The target was a DUF4325 domain-containing protein from Oceanospirillaceae.

Target sequence: MKTYKMQEIFGIVCGDGTKALTFLKDCVLPSLQEKNSTVFDFEGVRVLSSSFSNALFGNLIINEGKSALTQIRFVNTSSLVQSEIKSGITLGLSKHSMKWHSEAITA

Starting nanobody sequence: DVQLVESGGGLVQPGGSLRLSCAASESISDNSAMAWYRQGPGEQRELVAVIILSDFKIYADSVKGRFTISRDNAKNMVYLLMSNLRPEDTAVYYCNRFGRDPWGQGTQVTVSS

All structures and effects described here came from comparing computed models, and none was measured.

The first variant combined the binder swaps Ser54→Leu and Phe56→Glu and was predicted to destabilize the complex greatly. Ser54 had made no consistent contact, whereas Phe56 had rested against the target's Lys86 and Ile89. Putting a charge on that partly hydrophobic surface may have been costly, but the variant could not be placed reliably, and neither swap was tested alone.

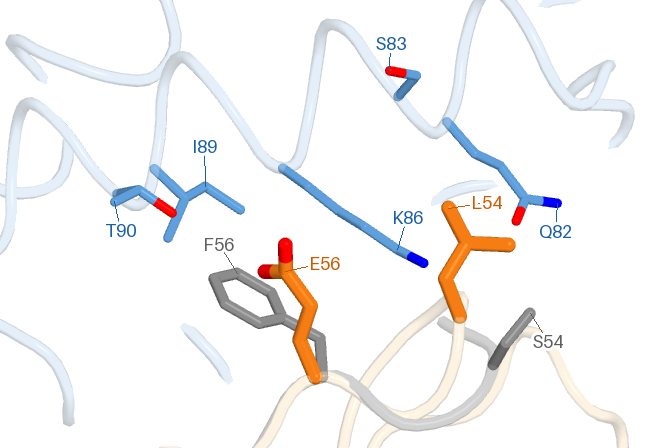
Phe56→Glu and Ser54→Leu are overlaid on the earlier pose, with old side chains in gray, new ones in orange, and target Gln82, Ser83, Lys86, Ile89 and Thr90 in blue. Each close-up shows one of several predicted models, with close polar atoms joined by dashes; the text counts only contacts that most of the models share.

With Ile52→Lys, predicted binding was sharply reduced. Ile52 had made a hydrophobic contact with target Leu69, for which a charged lysine was probably a poor partner. No dependable binding arrangement emerged.

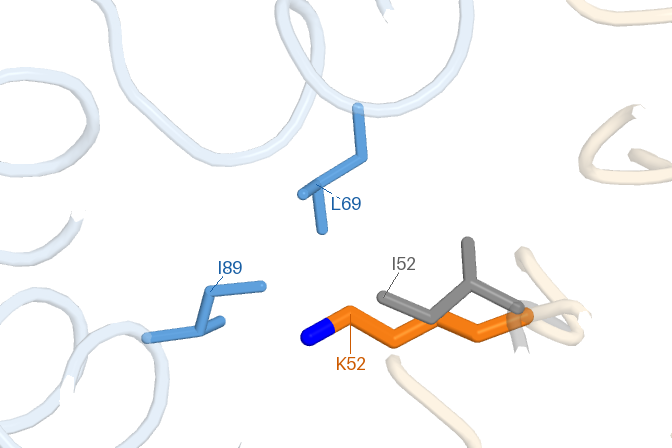
Ile52→Lys is overlaid on the earlier pose beside target Leu69 and Ile89.

Phe56→Tyr reduced predicted binding. The swap added only a hydroxyl to the ring that had met target Lys86 and Ile89, yet the binder's placement became uncertain, suggesting that this site preferred a nonpolar ring.

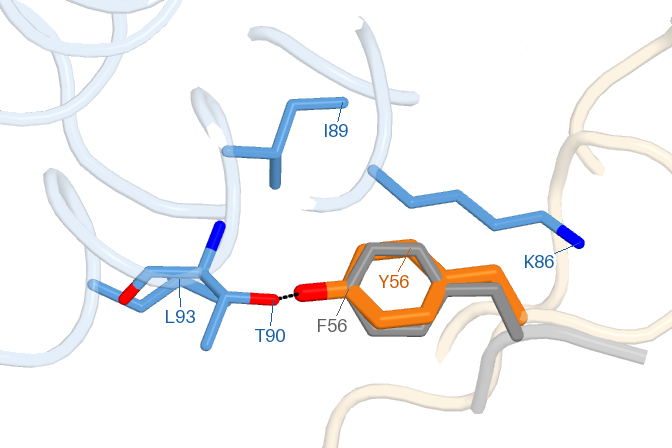
Phe56→Tyr is shown with target Lys86, Ile89, Thr90 and Leu93.

A large destabilization was predicted for Asn31→Phe. The asparagine, in CDR1, had only grazed target Phe74, Thr77 and Gln82. A bulky hydrophobic group may not have fitted there, although no trustworthy model of the complex was available to confirm this.

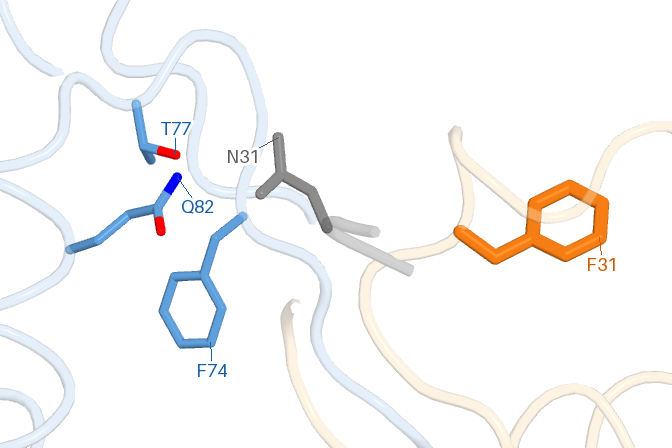
Asn31→Phe is superimposed on the earlier pose near target Phe74, Thr77 and Gln82.

Together, Ala35→Leu and Ile58→Glu were predicted to destabilize the complex. Leu35 pressed more closely on target Thr70 than alanine had, and Glu58 kept the contacts with target Lys66, Leu69 and Leu93 while adding a salt bridge to Lys66. Among other shifts, binder Asn31 gained a hydrogen bond to target Thr77, and binder Phe98 lost its backbone hydrogen bond to target Gln71. That loss, or the cost of holding a carboxylate beside leucines, may have outweighed the gains.

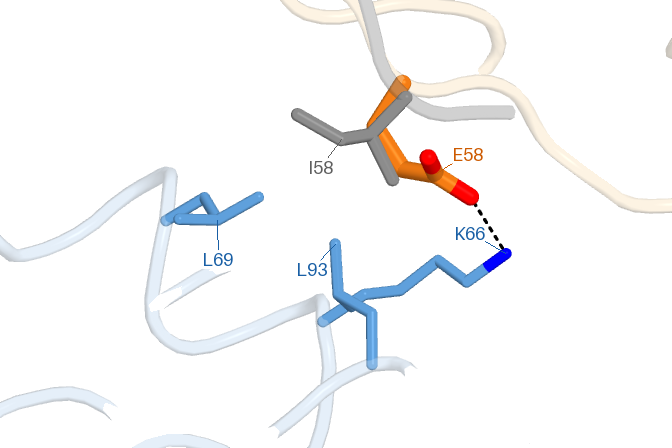
Ile58→Glu is shown among target Lys66, Leu69 and Leu93.

Pairing Asn31→Phe with Phe56→Asp greatly reduced predicted binding and left no well-defined complex. The first swap had already been damaging alone, so the effect of removing the ring from target Lys86 and Ile89 could not be separated out.

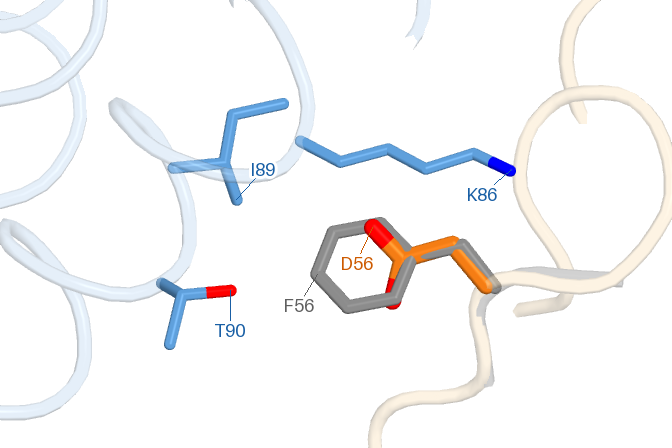
Phe56→Asp is overlaid on the earlier pose with target Lys86, Ile89 and Thr90.

Predicted binding fell with Phe98→Leu in CDR3. Phe98 had lain against target Arg73 and hydrogen-bonded through its backbone to target Gln71. Leucine kept neither interaction and merely brushed target Thr70 and Gln71, which probably accounted for the decline.

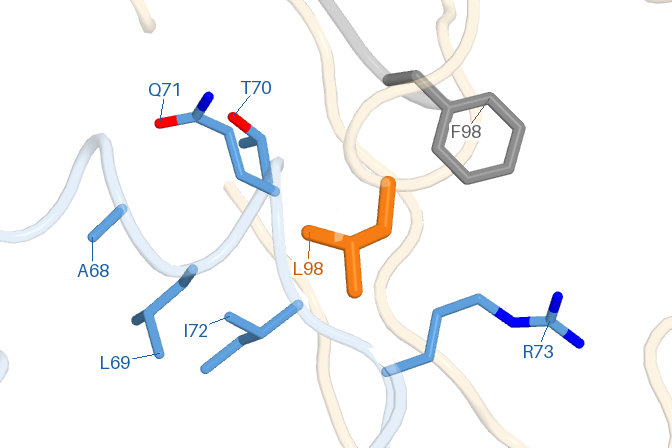
Phe98→Leu is shown along the target stretch from Ala68 to Arg73.

The variant carrying Asn31→Gly and Ile58→Met also had reduced predicted binding. Its position on the target was uncertain. Glycine may have loosened CDR1, or flexible methionine may have fitted target Lys66, Leu69 and Leu93 less well than branched isoleucine.

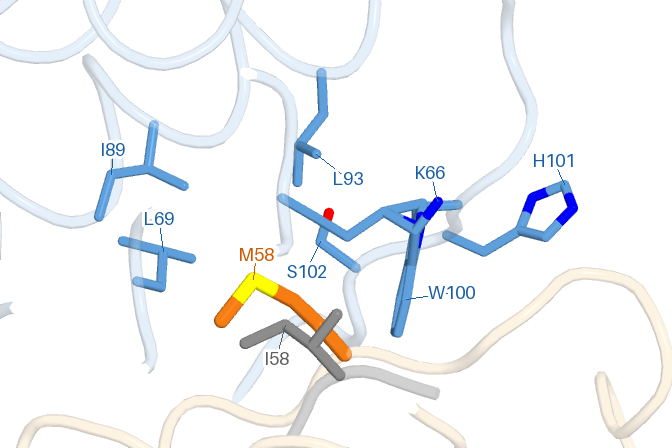
Ile58→Met is shown with target residues including Lys66, Leu69, Ile89 and Leu93.

Asn31→Ile was predicted to destabilize the complex strongly and gave no reliable placement. Like the phenylalanine result, this suggested that hydrophobic replacements were poorly tolerated here, although the asparagine's faint contacts did not explain so large an effect.

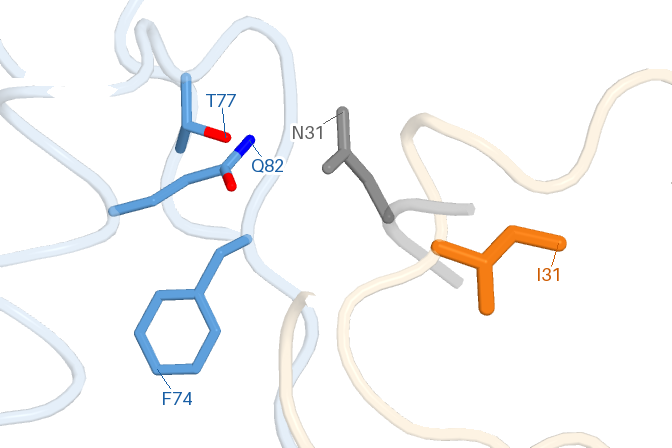
Asn31→Ile is shown near target Phe74, Thr77 and Gln82.

Predicted binding dropped steeply with Leu53→Lys and Tyr59→Leu. Leu53 had nestled among target Phe74, Gln82, Ile85 and Lys86, while the backbone of Tyr59 had hydrogen-bonded to target Lys66. A positive charge in a largely nonpolar site beside Lys86 was a plausible cause, but the swaps were not separated and the new contacts could not be established.

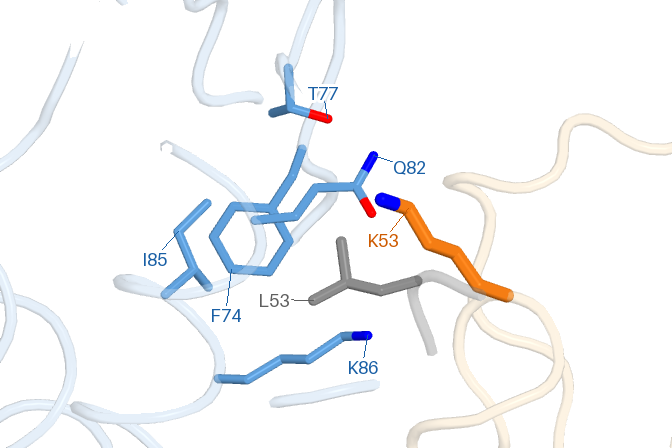
Leu53→Lys is superimposed on the earlier pose among target Phe74, Thr77, Gln82, Ile85 and Lys86.

Ala33→Leu was predicted to destabilize the complex. Alanine had only skimmed target Leu69 and Thr70. Leucine made fuller contact with Thr70, but the backbone hydrogen bond from binder Phe98 to target Gln71 disappeared, perhaps because the larger side chain displaced its neighbors.

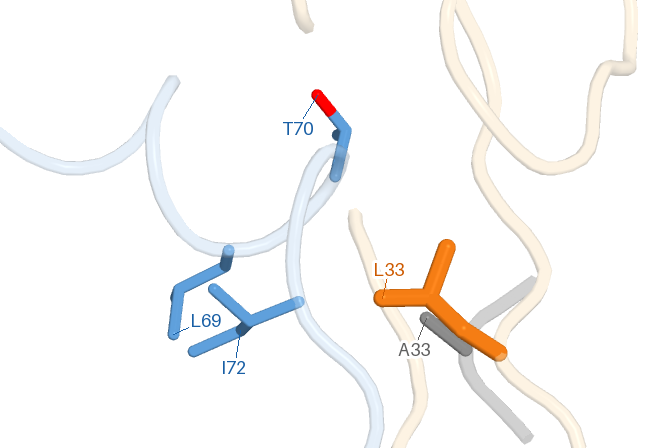
Ala33→Leu is shown with target Leu69, Thr70 and Ile72.

Ala33→Pro was predicted to stabilize the complex, and this variant replaced the starting sequence as the best design so far. Proline also packed against target Thr70, but without an evident loss elsewhere. Its compact ring may have filled the space without crowding, and may also have stiffened CDR1.

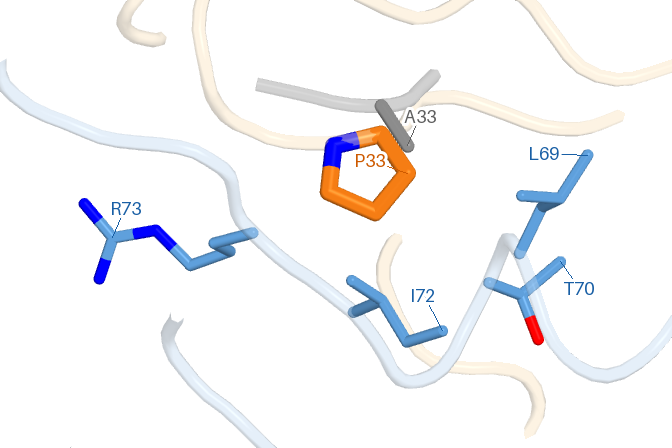
Ala33→Pro is shown with target Leu69, Thr70, Ile72 and Arg73.

On the Pro33 background, Asn31→Ala with Phe56→Leu greatly reduced predicted binding. Binder residue 31 moved its contact from target Val75 to Phe74, and Leu56 reached target Ile89 but no longer Lys86. Packing gained between binder Phe98 and target Arg73 apparently did not compensate, and either swap could have been responsible.

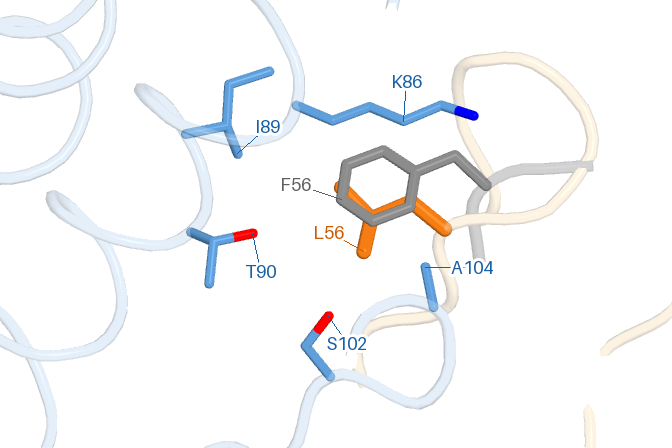
Phe56→Leu is shown with target residues including Lys86, Ile89 and Thr90.

Predicted binding improved with Ser32→Tyr, which was carried forward with Pro33. Serine had scarcely reached target Arg73, whereas tyrosine lay against it. Aromatic rings pair well with arginine's flat, charged group, which probably explained the gain.

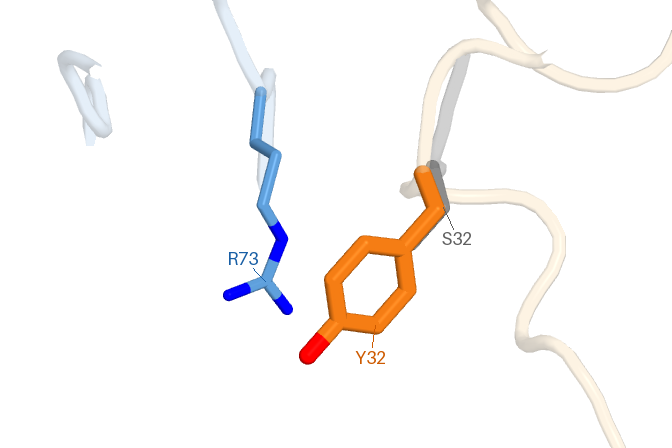
Ser32→Tyr is shown beside target Arg73.

Relative to this new best design so far, Asn31→Tyr with Leu53→Trp reduced predicted binding. Tyr31 still touched target Val75 but lacked the hydrogen bond that Asn31 had by then formed with target Arg73. Trp53 met the same target residues as leucine, so its bulk brought no new partners. Packing around target Leu69 and Thr70 also shifted, and a new hydrogen bond from binder Arg100 to the backbone of target Lys35 was apparently not enough to offset these changes.

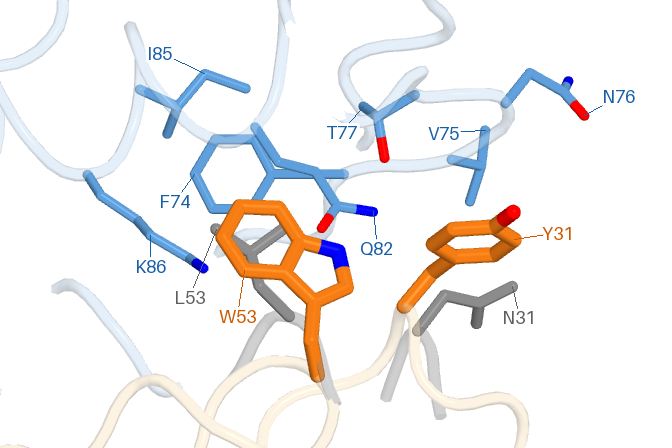
Leu53→Trp and Asn31→Tyr are shown with target Phe74 to Thr77, Gln82, Ile85 and Lys86.

The combination of Tyr59→His and Phe98→Ser was predicted to stabilize the complex, and both swaps were kept. Their backbone hydrogen bonds, to target Lys66 and Gln71 respectively, persisted, and binder Arg100 gained one to the backbone of target Lys35. Unlike the earlier Leu98, Ser98 preserved the Gln71 bond, which may have mattered, but neither swap could be credited individually.

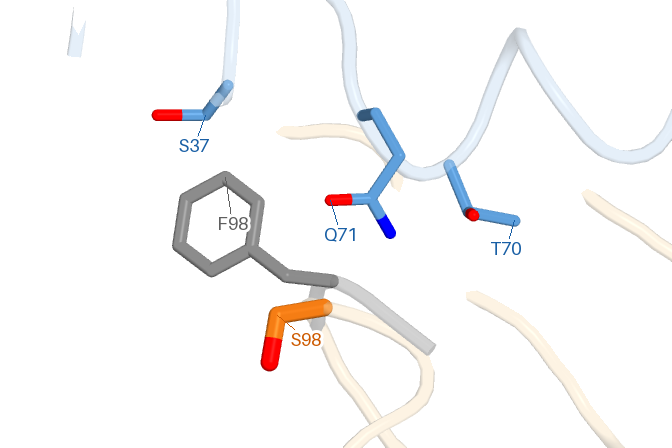
Phe98→Ser is shown with target Ser37, Thr70 and Gln71.

Adding Tyr32→Phe and Ser98→Asp improved predicted binding, and both were retained. Phe32 stayed against target Arg73, while Asp98 exchanged the backbone bond to target Gln71 for a salt bridge with that arginine. Binder Pro33 and Leu47 gained packing on target Arg73 and Thr70 respectively, and the backbone of binder Ser54 bonded to target Gln82. In return, binder Asn31, Asp55 and Arg100 lost their respective polar links to target Arg73, Lys86 and Lys35. The new charge pair was a plausible source of the benefit, although no variant isolated it.

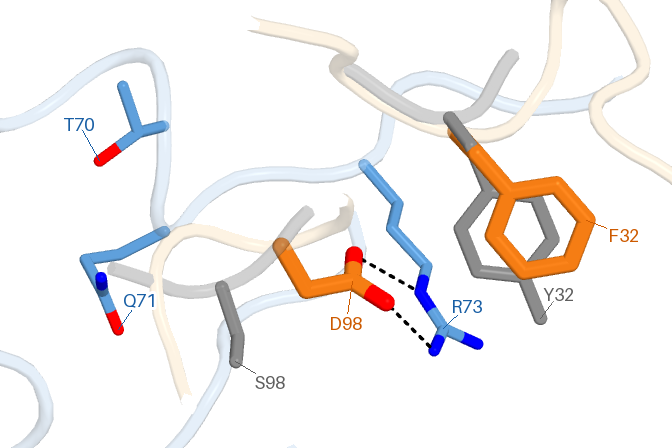
Ser98→Asp and Tyr32→Phe are shown with target Thr70, Gln71 and Arg73.

That variant was the best overall, with predicted binding greatly improved over the start. It carried Ser32→Phe, Ala33→Pro, Tyr59→His and Phe98→Asp, and its interface was modelled with confidence.

Final sequence: DVQLVESGGGLVQPGGSLRLSCAASESISDNFPMAWYRQGPGEQRELVAVIILSDFKIHADSVKGRFTISRDNAKNMVYLLMSNLRPEDTAVYYCNRDGRDPWGQGTQVTVSS

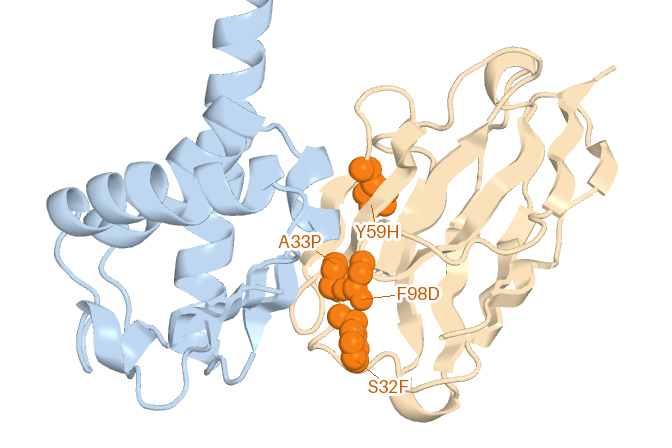
The whole final complex is shown with the target in pale blue, the binder in pale orange and the side chains that differ from the start as orange spheres.

Overall, the predictions favored a binder that covered the target's helical surface with nonpolar CDR2 side chains: Ile52 on target Leu69, Leu53 on target Phe74 and Ile85, Phe56 on target Lys86 and Ile89, and Ile58 on target Leu69 and Leu93. Polar contacts bordered this patch, from binder Tyr37 to target Thr70, and from binder Asp61 and the backbone of residue 59 to target Lys66. The gains centered on target Thr70 to Arg73, where the models favored a compact proline at binder position 33, an aromatic ring at 32 and, in paired swaps, a small polar or acidic residue at 98. They disfavored leucine at 33 or 98 and every tested variant that replaced Asn31 or Phe56 or put a charge into the nonpolar CDR2 patch, even when that charge formed a salt bridge.